How can a small protein grip a surface that mixes negative charge with greasy side chains? This site on the bacterial mRNA interferase YafO sets aspartates and glutamates beside a loop bearing methionine and tryptophan. Charged groups give up their water reluctantly, while nonpolar ones prefer to be covered, and a binder has to accommodate both.

The target sequence is: MALTAEYSHVTWDSFFQPTFAVYPELESQLQAEFITYKSTGAPSNLLGRDAPFDFPPFAVDANVQHIHVNLHFQLTWSARQENYNRTSDHYLIYTEHMWDSGRFLLMGLITPAHERMPARDTRLLSYFSEVAEDFHAS

The starting design is a helical minibinder of 68 residues: SDPFVEIELELIKTAADPAEVLRALLDATDDPDGEDGRKLRILFRAYRRRGVSWEAILRAYLARKAAQ

Predicted complex (target, then binder):
């Protein structure tokens, strides 16, 4: 089954371009490694813990998920380390289309995540949830 | 027979409140608390945000469900 991952045109200028301007090779690398990871389930030096947001309910409904990213390769993840334990403060925010299995939308690269997406401030997650809803409806 | 068709006609004639329409559609779905309900809520919110009629939302939902 062929998997696809596309960068959101809606969120590109605000949530991808600033990072990719600093790390120009990351745009193609992140997309390619995302597809490989979803296709194989194999651990990655770039992509770590992969989990849905479990709060608030609107983000759960919208299927908003995040992957921890080893931005700058500053973290050393052991080859034997379970993917869930490969954590960082840099989140790739994404969703999978609710109807077209294997069709993914990449919505933002958030760094540092603890400052920009703290649990008590859901405004950014609400924005990504609406972007995800529009993607699901396409 | 799909209960959405019967509700659709009545809702077109009487609906003034999107929340009431969504509630009625969810009550008529086979699995309102599961994936069917989740998918319907998502389509409803996305299309209503774009100004799409609830009738078009229902048709889009039914078409996608039939393709599964």

All structures and binding outcomes here come from computational prediction, not from measurement. Each round mutates the best design so far and is compared with it.

## Round 1: R64F

What happens when R64F puts an aromatic ring on the binder's fourth helix?

Predicted binding is greatly reduced, and the starting design stays. Binder Arg64 lies against target Trp99 and Ala137 and hydrogen bonds to the backbone of Ala137 and Ser138. A phenylalanine side chain cannot make such bonds, which is a likely cause, though the variant has no reliable pose to inspect.

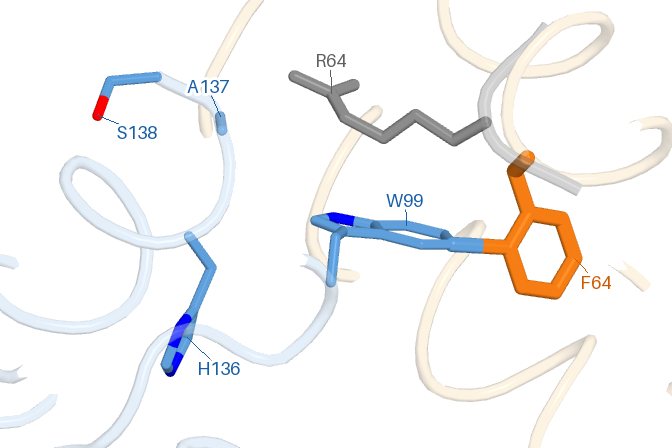
R64F, with the old side chain in gray, the new one in orange, and target Trp99, His136, Ala137 and Ser138 in blue. Throughout, dashed lines are the polar contacts of just the one model drawn; the text follows the consensus of the predictions, so the two can differ.

## Round 2: R50V

How does R50V, on the binder's third helix, fare?

It is disfavored by the calculation and dropped. Binder Arg50 forms a salt bridge with target Asp134, whereas the variant cannot be placed with confidence. The lost charge may matter, but so may valine's branched shape, which suits helices poorly.

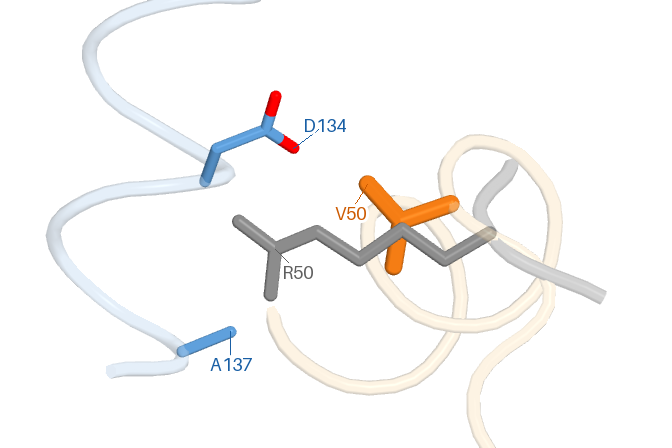
R50V beside target Asp134 and Ala137.

## Round 3: I42Y

What does a larger side chain, I42Y, do in the middle of the interface?

The variant is expected to be a much weaker binder and is discarded. Binder Ile42 nestles among target Asp61, Ala62, Met98, Glu133 and His136. Tyrosine is probably too bulky for that space, although its own contacts are uncertain.

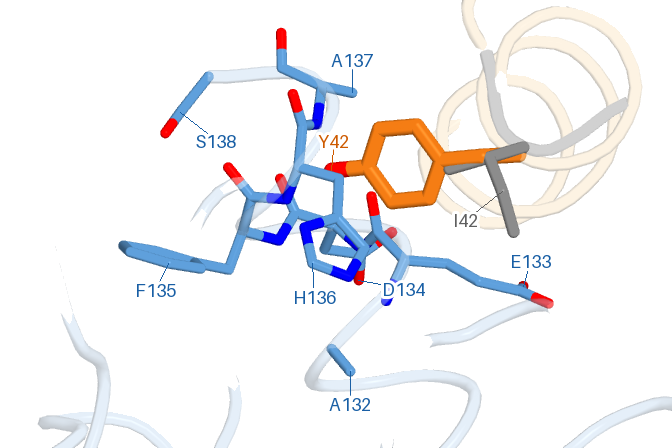
I42Y laid onto the earlier design's pose, with target residues Ala132 through Ser138.

## Round 4: Q68E

Does Q68E, at the binder's tip, make a difference?

Predicted binding is essentially unchanged, so Gln68 stays. The glutamine rests against target Trp99, and glutamate keeps that contact while adding a hydrogen bond to it. At a chain end, such a bond may be worth little more than the bonds to water it replaces.

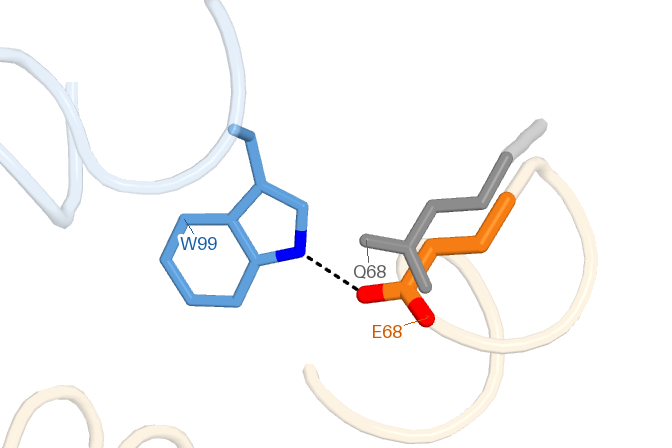
Q68E next to target Trp99.

## Round 5: R49Q

What follows when R49Q makes a third-helix residue neutral but still polar?

The calculation strongly disfavors it, and Arg49 is retained. This binder arginine forms salt bridges with target Glu133 and Asp134, leans on Glu130 and hydrogen bonds to its backbone. No dependable complex emerges with glutamine, which presumably lacks the charge and reach this acidic cluster calls for.

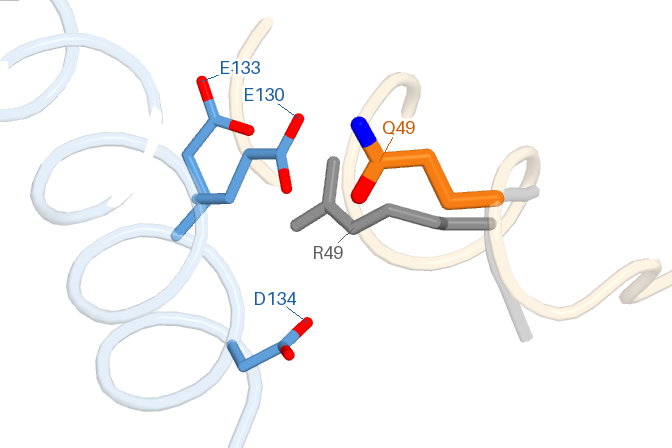
R49Q with target Glu130, Glu133 and Asp134.

## Round 6: Y61K

How does trading a ring for a positive charge, Y61K, turn out?

Predicted binding falls sharply, and the mutation is set aside. Binder Tyr61, on the fourth helix, sits against target Trp99. The lysine variant's placement is uncertain, but a flexible, charged chain plausibly covers the tryptophan less well than a flat ring.

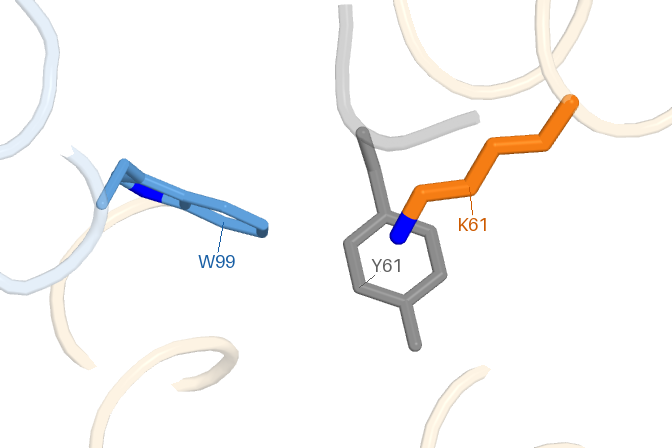
Y61K laid onto the earlier design's pose, beside target Trp99.

## Round 7: I42V

What comes of removing a single carbon with I42V?

Predicted binding is improved, making this the best design so far. Binder Val42 still touches target Asp61, Met98, Glu133 and His136, though no longer Ala62. Binder Arg38 gains a hydrogen bond to target Asn63. Meanwhile, binder Leu43 leaves target Trp99, binder Arg45 loses its salt bridge to target Asp61, and binder Tyr47 loses its bond to target Ala137's backbone. Valine may fit the space more comfortably, but the contacts alone do not explain the gain.

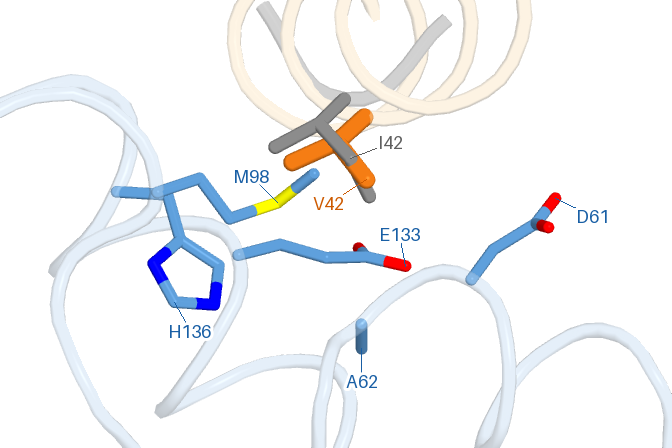
I42V among target Asp61, Ala62, Met98, Glu133 and His136.

## Round 8: R64F

With Val42 now in the binder, how does R64F behave?

It is expected to give a weaker binder and is not kept. Here binder Arg64 touches target Trp99 and Ala137 and hydrogen bonds to the backbone of His136 and Ala137. Phenylalanine holds only the Trp99 contact, suggesting that covering the tryptophan is just part of this position's job.

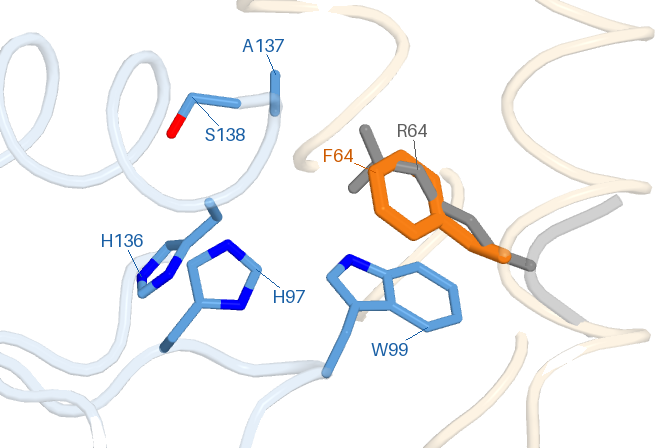
R64F near target His97, Trp99, His136, Ala137 and Ser138.

## Round 9: R45M

What is the effect of R45M, which removes a charge from the third helix?

Predicted binding holds about level, and Arg45 remains. Methionine lies against target Glu133 as the arginine does, but gives up the salt bridge to it. Binder Arg50 gains a salt bridge with target Asp134, which may offset the loss.

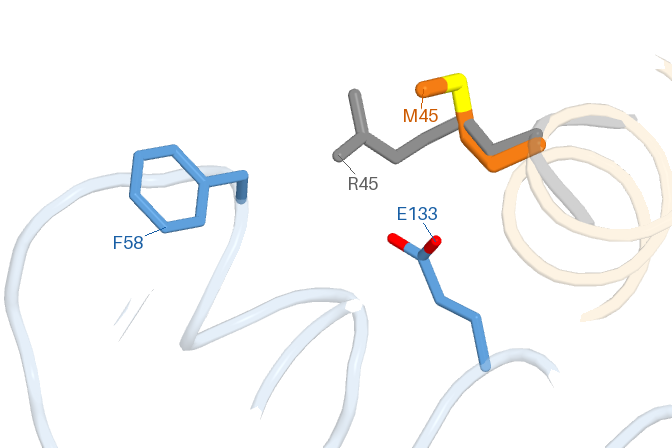
R45M with target Phe58 and Glu133.

## Round 10: V42G, Y47S, R49H

How do V42G, Y47S and R49H fare together on the third helix?

The combination is heavily disfavored by the calculation and abandoned. Beforehand, binder Val42 fills the space by target Met98 and His136, binder Tyr47 touches target Ala137, and binder Arg49 pairs with target Glu133 and Asp134. The variant has no trustworthy pose. Shorter side chains probably sacrifice packing and charge pairing, and glycine can loosen a helix, but no single mutation can be blamed.

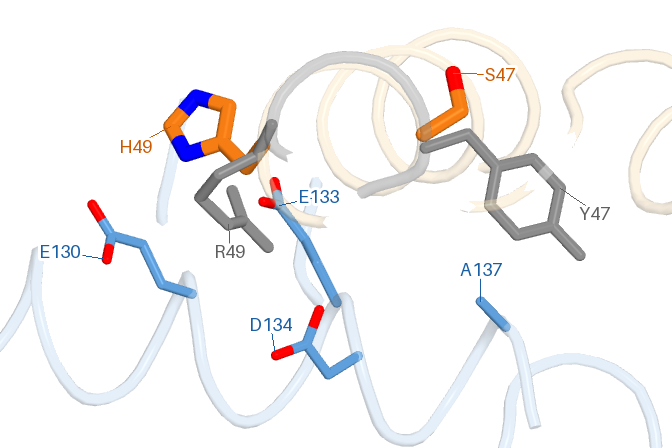
R49H and Y47S with target Glu130, Glu133, Asp134 and Ala137.

## Round 11: V21A

Does V21A, on the binder's second helix, matter?

It is favored by the calculation and joins I42V in the best design so far. Neither valine nor alanine here makes lasting contact with the target, though binder Arg45 regains its salt bridge with target Asp61. Alanine may steady the helix or adjust the fold, so the benefit is presumably indirect.

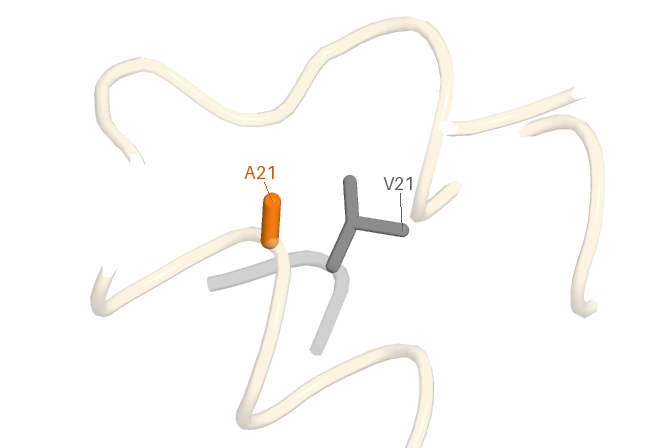
V21A, with no target residue close enough to be drawn.

## Round 12: R64F

What does R64F do in a binder carrying both Ala21 and Val42?

Predicted binding is greatly reduced, so Arg64 stays. Phenylalanine preserves the contact with target Trp99 but loses the hydrogen bond to Ala137's backbone. Binder Arg38 also loses its bond to the backbone of target Val60, hinting that the disturbance spreads across the interface.

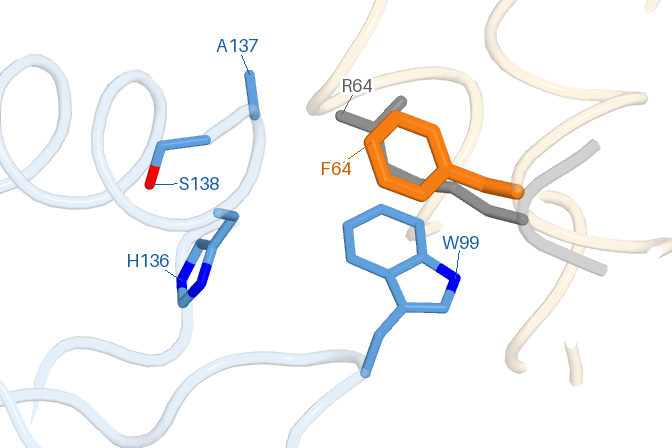
R64F alongside target Trp99, His136, Ala137 and Ser138.

## Round 13: K13R

What results from K13R, an exchange of positive side chains on the first helix?

The calculation shows no real preference, and Lys13 is kept. Neither side chain steadily engages the target, and the charge is the same, so the interface probably feels little difference.

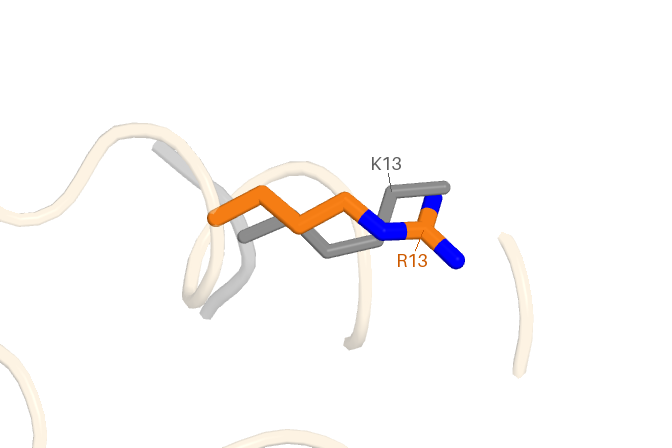
K13R, with no target residue near enough to show.

## Round 14: L9A, L40M, R64F

How does R64F fare when accompanied by L9A and L40M?

This variant is expected to be a far weaker binder, and none of its mutations is kept. Binder positions 9 and 40, on the first and third helices, have no persistent target contact before or after. Phe64 again touches target Trp99 without bonding to Ala137's backbone, and binder Tyr61 loses contact with that tryptophan. Since R64F alone is strongly disfavored in this design, the other mutations' effects are unclear.

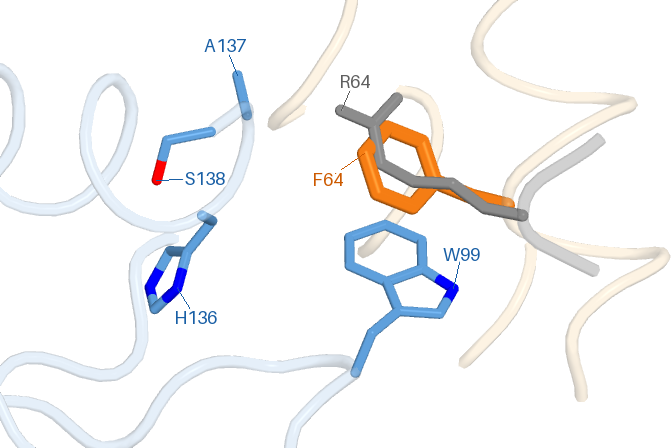
R64F facing target Trp99, His136, Ala137 and Ser138.

## Round 15: Y61H

What happens when Y61H supplies a smaller, more polar ring?

Predicted binding is reduced, and Tyr61 stays. Histidine does not sustain tyrosine's contact with target Trp99, and binder Arg45 loses its salt bridge to target Asp61. Together with the lysine result, this suggests that the position needs a broad, largely nonpolar face.

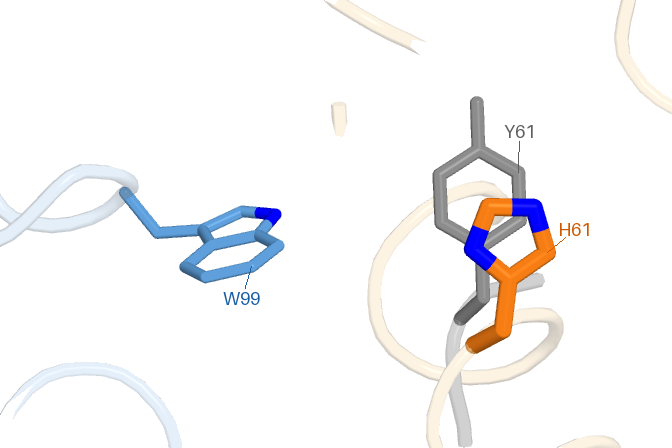
Y61H beside target Trp99.

## Round 16: A16K, R48Q, R50A

What is the combined effect of A16K, R48Q and R50A?

The result is expected to be a stronger binder, and all three mutations are carried forward. Binder positions 16, in a loop, and 48, on the third helix, make no steady target contact in either form. Binder Arg50 by now only grazes target Asp134 and Ala137, and alanine has no lasting contact there. Alanine suits a helix better than the valine of round 2, which may help, but the contacts do not explain the gain and no mutation can be credited alone.

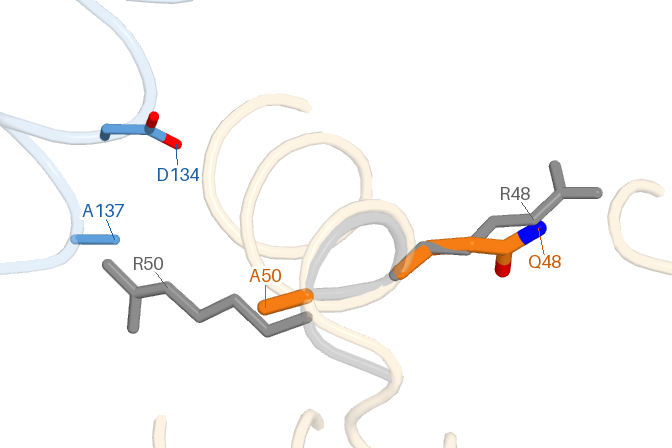
R50A and R48Q with target Asp134 and Ala137.

## What YafO wants from a binder

The best design overall carries A16K, V21A, I42V, R48Q and R50A. Its predicted binding is greatly improved over the start, and its interface is modelled with confidence.

Its sequence is: SDPFVEIELELIKTAKDPAEALRALLDATDDPDGEDGRKLRVLFRAYQRAGVSWEAILRAYLARKAAQ

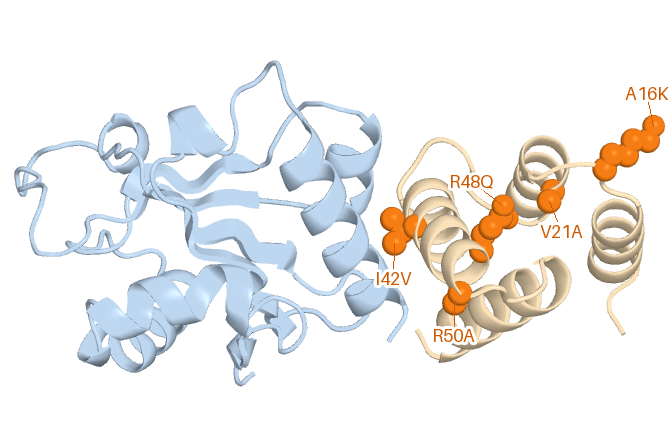
The whole final complex, with the target in pale blue, the binder in pale orange and side chains that differ from the start as orange spheres.

The predictions favor a helix that offers long, positive side chains to the target's acids. Binder Arg49, paired with target Glu133 and Asp134, is the clearest case. Binder Arg38 and Arg41 engage target Asp61, and binder Lys39 and Leu43 touch target Trp99, though these positions go untested. Not every charge is needed, since binder position 45 tolerates methionine and the best design has alanine at 50.

At the center, the calculation prefers a compact hydrophobic residue at binder position 42, with valine ahead of isoleucine and tyrosine far behind. Around target Trp99, it favors the broad ring of binder Tyr61 together with binder Arg64, which both touches the tryptophan and hydrogen bonds to the target backbone from His136 to Ser138. Away from the interface, it prefers alanine to valine at binder position 21.

In the binder, the predictions argue against crowding position 42, neutralizing 49, placing valine at 50, putting lysine or histidine at 61, or trading the hydrogen bonds of Arg64 for a plain aromatic ring.